The target is an ABM domain-containing protein from an Actinomycetota bacterium.

Target sequence: MSTIIISAMFSWKDGADSSSVGAAHKALADFAGGIPGVRVCRYGLNEEERTSTVYAVYDSPAALQDTFDALVTRGGDIVAEESALTELVPGQTYVQGSKQALDAIGKVIDGWGLRRFHTDTQGNSHLAL

Starting minibinder sequence: SFKLLDVDDGSDEAVYQKASYYLFRNYFYAYKKLDKVGDDEAARKEAIETNRKVVDKLEAKLKKHGASESERQQLANIKKLLQ

Here is the predicted structure of the unmutated complex.
């Protein structure tokens, strides 16, 4: 149906080092990347700012829902470790997709103060112009 | 198959250290429950009240440690869902 892109920014808690933050984000990315319909899940570190990003591409609203289900039911330790080292930067979680796709996910991701951006085109740039 | 995560079983320090995890899980559980009961007003009211009790306990623990801006935002988002 419609691709959904999520980008989230994290700030690091006092005492967290880049190696531990990287390992926590990598564990989340590896876990999410194993879920059917997750096309991309990557992270990036900015040691100077003590910030990091997680970027994910879902093939469908269902793939996004399945990933969040899996994180809650099977990935609790992964989420908990990330939570111990980082926290979301308020207002810096972005979700992009068609209006229909964003409507289909409802409020599943509103818990992070997400900002919704709809487009009439698919955001799958590596496969389309 | 989700079970509501009750914070009474954890120490205040454990809750504070993993606050975003508790907030993430409780938001998602509340969302799924409300989505499941749909337009059933009695069931919605019960779901809201049940989840609000858990969220209030979590908020009280976080206030003891001084909730971060991120934690306050997550709490506000759960409360908005439960209105």
């Amino acid at each position: 149906m419609s691709t959904i892109i999520i980008s989230a920014m994290f700030s690091w808690k006092d005492g967290a080092d880049s190696s531990s933050v990287g390992a926590a984000h990598k564990a989340l990315a590896d876990f999410a990347g194993g879920i059917p319909g997750v096309r991309v899940c990557r992270y990036g570190l900015n040691e100077e700012e003590r910030t990091s990003t997680v970027y994910a591409v879902y093939d469908s609203p269902a793939a996004l829902q399945d990933t969040f289900d899996a994180l809650v039911t099977r990935g609790g330790d992964i989420v908990a470790e990330e939570s111990a080292l980082t926290e979301l930067v308020p207002g810096q979680t972005y979700v992009q997709g068609s209006k229909q796709a964003l409507d289909a996910i409802g409020k599943v991701i509103d818990g992070w103060g997400l900002r919704r951006f709809h487009t009439d085109t698919q955001g799958n740039s590596h496969l389309a112009l | 198959s989700f079970k509501l995560l009750d914070v009474d079983d954890g120490s205040d320090e454990a809750v504070y250290q993993k606050a975003s995890y508790y907030l993430f899980r409780n938001y998602f559980y509340a969302y799924k429950k409300l989505d499941k009961v749909g337009d059933d007003e009695a069931a919605r009211k019960e779901a809201i009240e049940t989840n609000r009790k858990v969220v209030d306990k979590l908020e009280a623990k976080l206030k003891k440690h001084g909730a971060s801006e991120s934690e306050r935002q997550q709490l506000a988002n759960i409360k908005k869902l439960l209105q």

All structures and binding outcomes described here were computed, not measured.

The first candidate carried the binder mutations F24M and K32L, and it scored below the starting design. In the binder's first helix, F24 had rested against the target's hydrophobic F68, L71, V72, V79 and W112, while K32 had formed a salt bridge with target D69. The variant could not be placed reliably, so losing the ring, the charge or both may have been responsible.

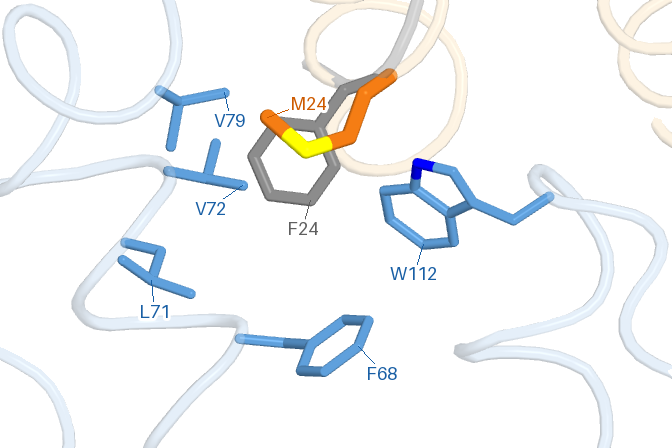
F24M beside target F68, L71, V72, V79 and W112, with the old side chain in gray, the new one in orange and target residues in blue. Throughout, dashed lines are the polar contacts of just the one model drawn; some don't hold up in repeat predictions, and the text doesn't count them.

F28M, made alone on the starting design, was predicted to bind better and became the current lead. The phenylalanine, one turn along from binder F24, had touched target F68, D69, V72 and V108, whereas methionine kept only F68 and V72. A flexible side chain may have settled more easily against this target helix than a rigid ring.

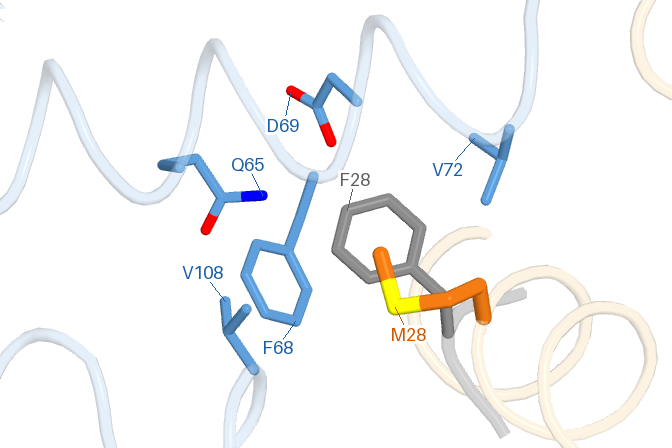
F28M with target F68, D69, V72 and V108.

With Y21N and K32Y, predicted binding was far weaker than for the current lead. Binder Y21 had lain across target G76, V79 and A80, a patch whose small residues leave room for a ring. Asparagine offers little nonpolar surface, and tyrosine at 32 cannot form the salt bridge to target D69. Either loss could have mattered, but there was no dependable pose to inspect.

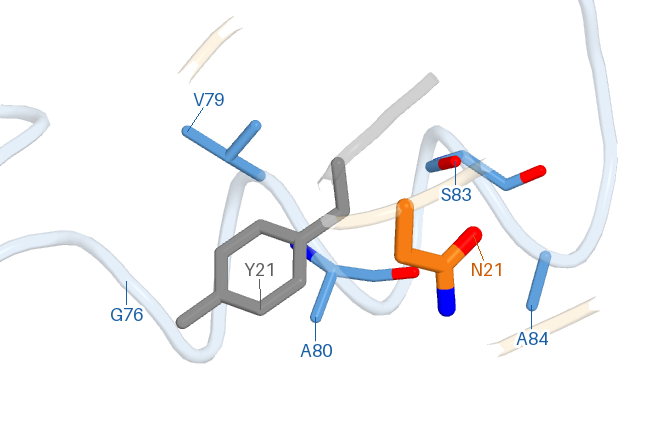
Y21N laid onto the earlier design's pose, near target G76, V79, A80 and S83.

The candidate combining K18L and Y21F scored below the current lead. Phenylalanine preserved the tyrosine's contacts, including a backbone hydrogen bond with target S83. Leucine at 18 still touched target A80 and added A84, but lost that position's own backbone hydrogen bond with S83. This pointed toward K18L, although the missing tyrosine hydroxyl could also have contributed.

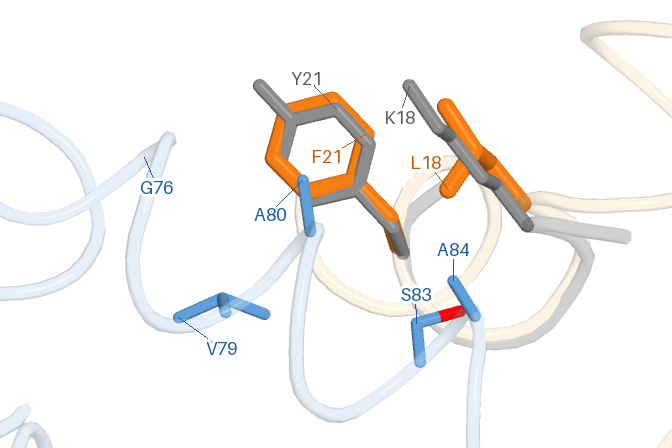
Y21F and K18L against target G76, V79, A80, S83 and A84.

F2Y with K32R gave stronger predicted binding, and both were carried forward. In the binder's N-terminal loop, F2 had been touching only target V72. Tyrosine reached D69 and T73 as well and hydrogen-bonded to D69, while arginine retained the salt bridge that lysine had made. Giving that aspartate both a polar and a charged partner plausibly helped, though neither mutation was tested alone.

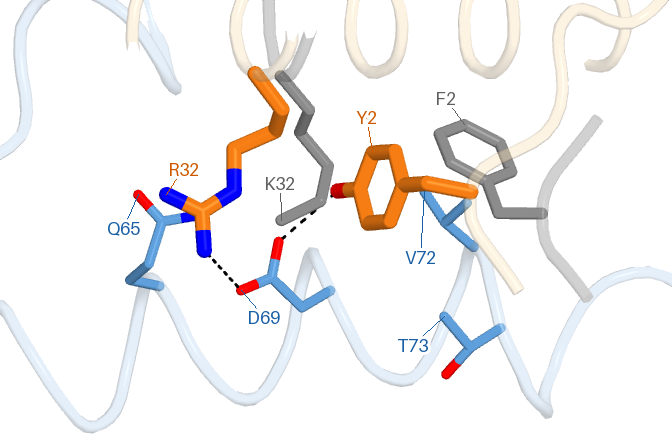
F2Y and K32R around target D69, V72 and T73.

The Q17M and K18D candidate was predicted to bind far worse than the current lead. Binder Q17 had made a backbone hydrogen bond with target K13, and binder K18 another with target S83 while lying against A80 and A84. The prediction gave no trustworthy arrangement for the variant. Aspartate reverses lysine's charge and lacks its long aliphatic stem, which may suit those alanines poorly.

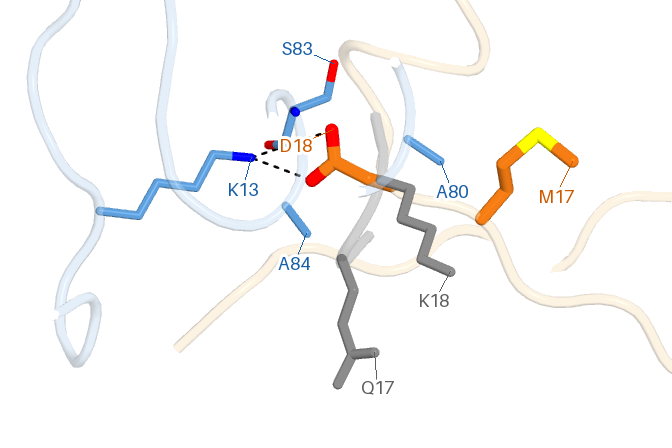
K18D and Q17M near target K13, A80, S83 and A84.

Pairing R25K with M28Y weakened predicted binding. Lysine touched target V72, as arginine had. Tyrosine at 28 kept methionine's partners and added target D69 and a hydrogen bond to the backbone of Q65, but binder Y2 lost its packing against target D69, V72 and T73. The larger ring may have won its contacts at the loop's expense.

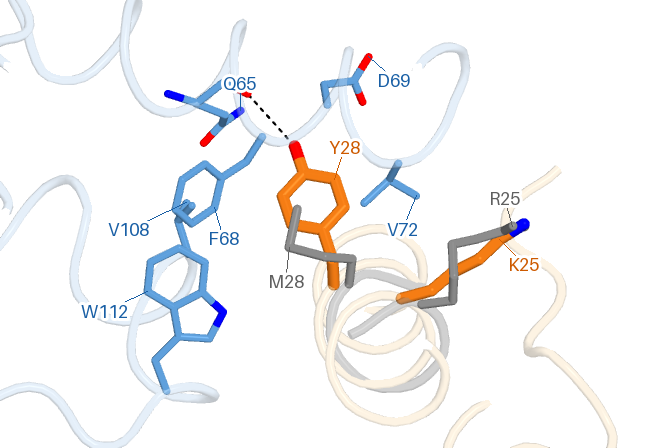
M28Y and R25K with target Q65, F68, D69 and V72.

F24A together with R25P scored far below the current lead. Binder F24 had been contacting target L71, V72, V79 and W112, with binder R25 also on V72. The variant had no reliable pose, but chemistry suggests two causes: alanine is too small to cover that surface, and proline within a helix removes a backbone hydrogen bond donor.

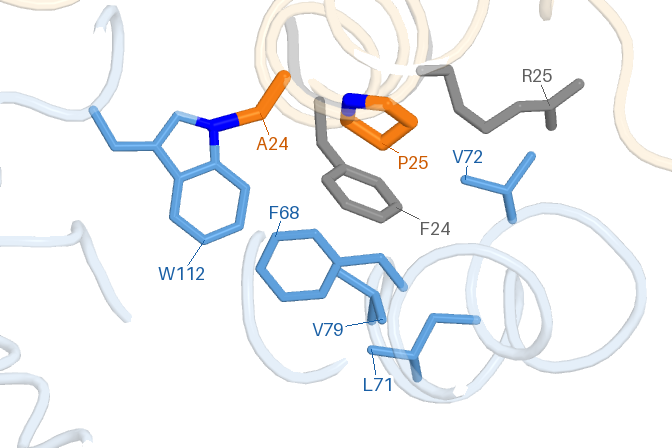
F24A and R25P facing target F68, L71, V72, V79 and W112.

A candidate with R25I and Q73V scored above the current lead and replaced it. Isoleucine kept the contact with target V72, giving it a wholly nonpolar neighbor. In the binder's third helix, Q73 had only grazed target P90, W112 and G113, and valine just brushed P90. Elsewhere, binder M28 reached target V108, binder S70 met target E87, and binder Y31 traded a hydrogen bond with target Q65 for one to the K107 backbone. These adjustments may explain the gain, which cannot be assigned to either mutation.

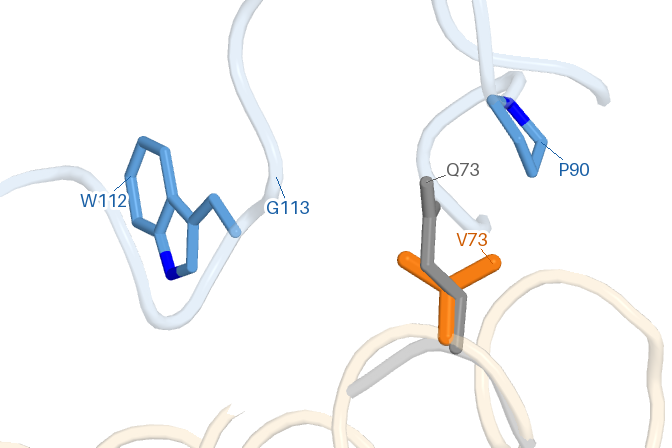
Q73V beside target P90, W112 and G113.

Predicted binding became far weaker with K18S and S68N. Asparagine, in a binder loop, maintained the hydrogen bond to target E87. Serine at 18, however, gave up lysine's contact with target A80 and hardly reached S83. Binder S20 and S70 also lost their hydrogen bonds with target S83 and L88, respectively, suggesting a loosening that spread beyond the mutated sites.

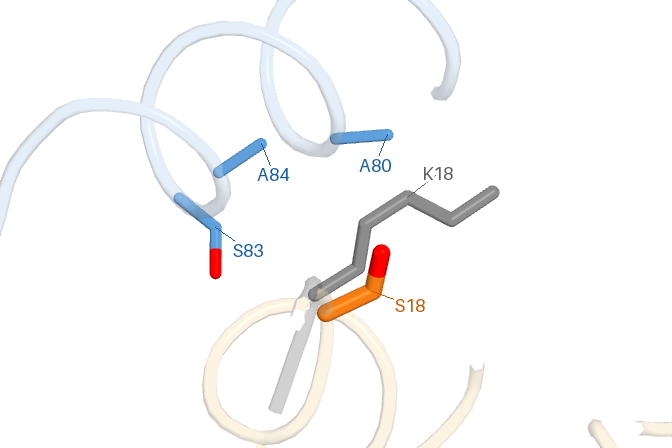
K18S with target A80, S83 and A84.

K18V combined with R32E was predicted to bind far worse than the current lead. Valine stayed on target A80 without the backbone hydrogen bond to S83, and glutamate abolished the salt bridge to target D69, which it would be expected to repel. The binder shifted on the target, and its Y2 no longer lay against target D69 or T73.

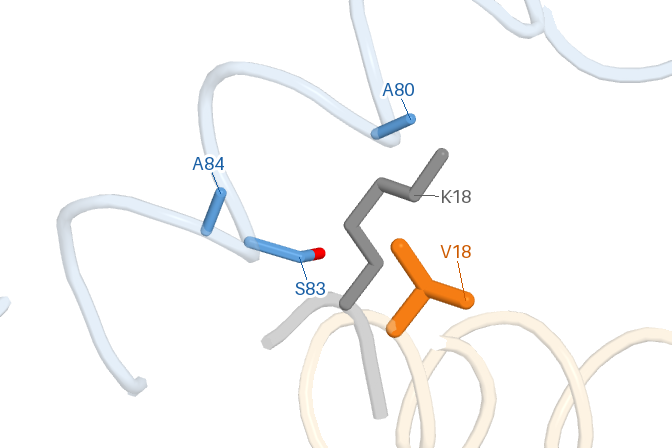
K18V near target A80, S83 and A84.

The candidate bearing S1A and F24H scored far below the current lead. Binder S1 had scarcely met target T73, whereas F24 had occupied the hydrophobic patch between target F68 and W112. A more polar ring there seems the likelier cause, although the variant's placement was too uncertain to confirm it.

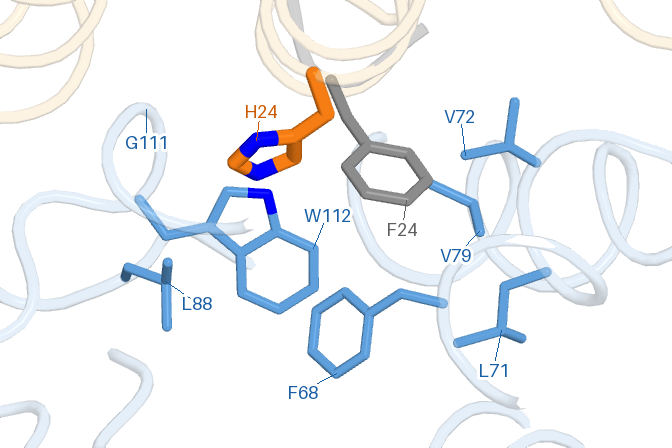
F24H among target F68, L71, V72, V79 and W112.

F24W and N77Y left predicted binding about the same, so the current lead stayed. Tryptophan held most of phenylalanine's partners, exchanging target F68 for G111. Tyrosine in the third helix touched target D110 and G113 but lost asparagine's hydrogen bond to the D110 backbone, while binder Q74 gained one to the backbone of target G111. The patch seemed to accept a larger aromatic, though opposing effects could have canceled.

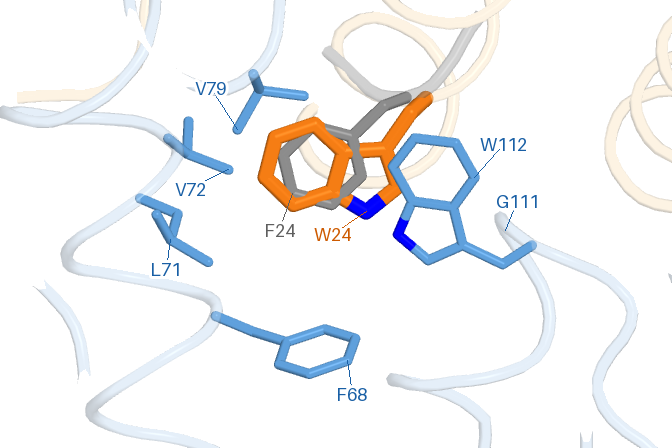
F24W with target F68, L71, V72, V79, G111 and W112.

With S1T and M28L, the design was predicted to bind worse. Threonine, like serine, only skimmed target T73, and leucine met the same target residues as methionine: F68, V72 and V108. Binder S70 lost its hydrogen bond to the backbone of target L88, but contacts at the mutated sites did not explain the result.

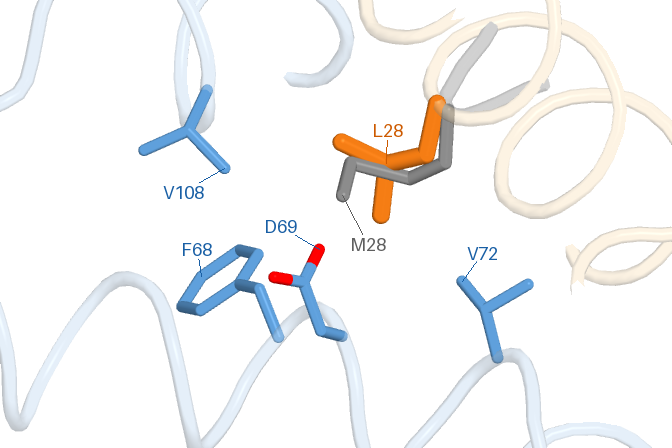
M28L against target F68, D69, V72 and V108.

Y2R plus N77R made predicted binding far weaker. Arginine at 2 found no lasting contact, forfeiting tyrosine's packing and its hydrogen bond to target D69. Arginine at 77 still bonded to the backbone of target D110, though it no longer packed against that residue. Binder F24 also lost target F68. A positive charge at 2 was apparently no substitute for a well-seated ring.

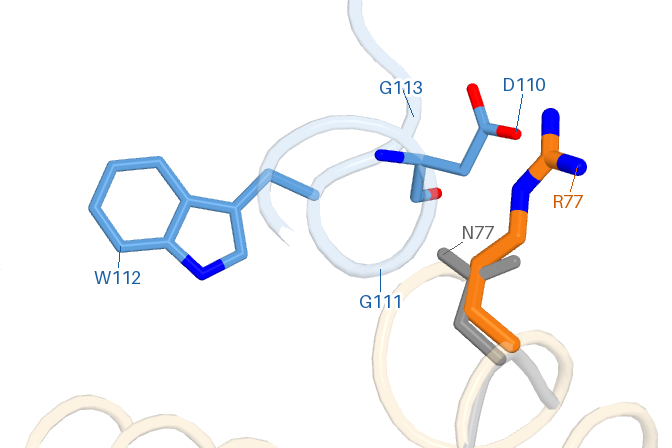
N77R beside target D110, G111, W112 and G113.

The K18M and Y27S candidate scored far below the current lead. Methionine touched target A80 and A84, but binder positions 18 and 20 both lost their backbone hydrogen bonds with target S83. Binder Y27 had covered target D110 and G111 and bonded to the K107 backbone. Serine, presumably too short for that role, made only glancing contact with G111 and W112.

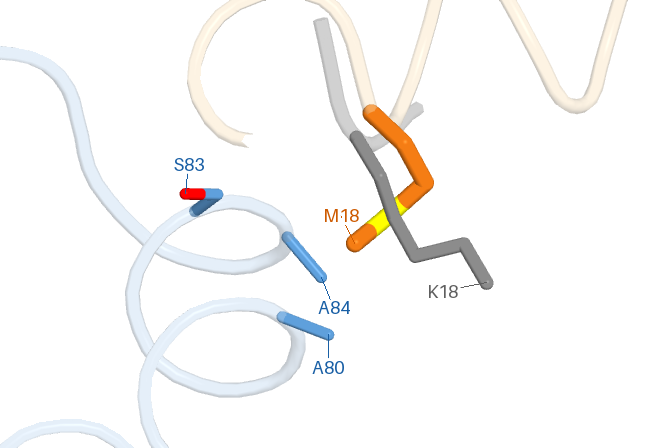
K18M with target A80, S83 and A84.

K18L with M28F was predicted to bind far worse than the current lead. Leucine again gained target A84 and lost the S83 hydrogen bond, which binder S20 also lost. Phenylalanine kept methionine's partners, yet packing lapsed between binder Y2 and target D69, and between binder F24 and target L71. Since F28M alone had helped earlier, reversing it probably contributed.

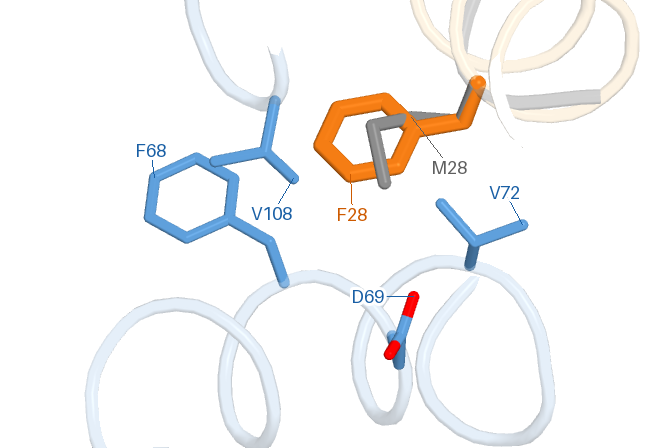
M28F near target F68, D69, V72 and V108.

The best design overall was the one made by R25I and Q73V, which also carried F28M, F2Y and K32R. It scored far above the starting design, with a confidently predicted interface.

Final sequence: SYKLLDVDDGSDEAVYQKASYYLFINYMYAYRKLDKVGDDEAARKEAIETNRKVVDKLEAKLKKHGASESERVQLANIKKLLQ

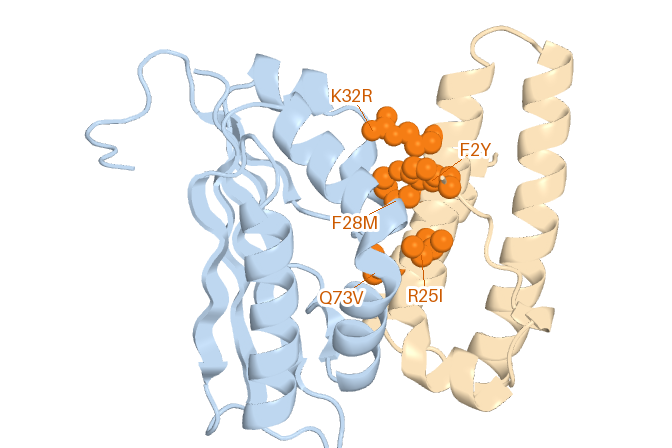
The whole final complex, with the target in pale blue, the binder in pale orange and side chains that differ from the start as orange spheres.

The predictions favor a binder whose first helix presents a largely nonpolar face. Position 24 appears to need a large hydrophobic aromatic against target L71, V72, V79 and W112. Methionine is preferred at 28, the only gain traced to a single mutation, and isoleucine at 25 suits target V72. Binder tyrosines at 21, 27 and 31 cover the flanks, the first over target G76 to A80 and the others around K107 to G111.

Around that core, the models favor binder Y2 and a positive residue at 32 as partners for target D69, with binder K18 and S20 beside target S83. Binder S68, S70 and N77 add hydrogen bonds to target E87, L88 and D110, respectively. The predictions argue against small or polar replacements for the rings at 21, 24 and 27, proline in the first helix, and removing or reversing the charge at 32. They also favor keeping K18, since every candidate that replaced it scored lower, although each carried a second mutation that may share the blame.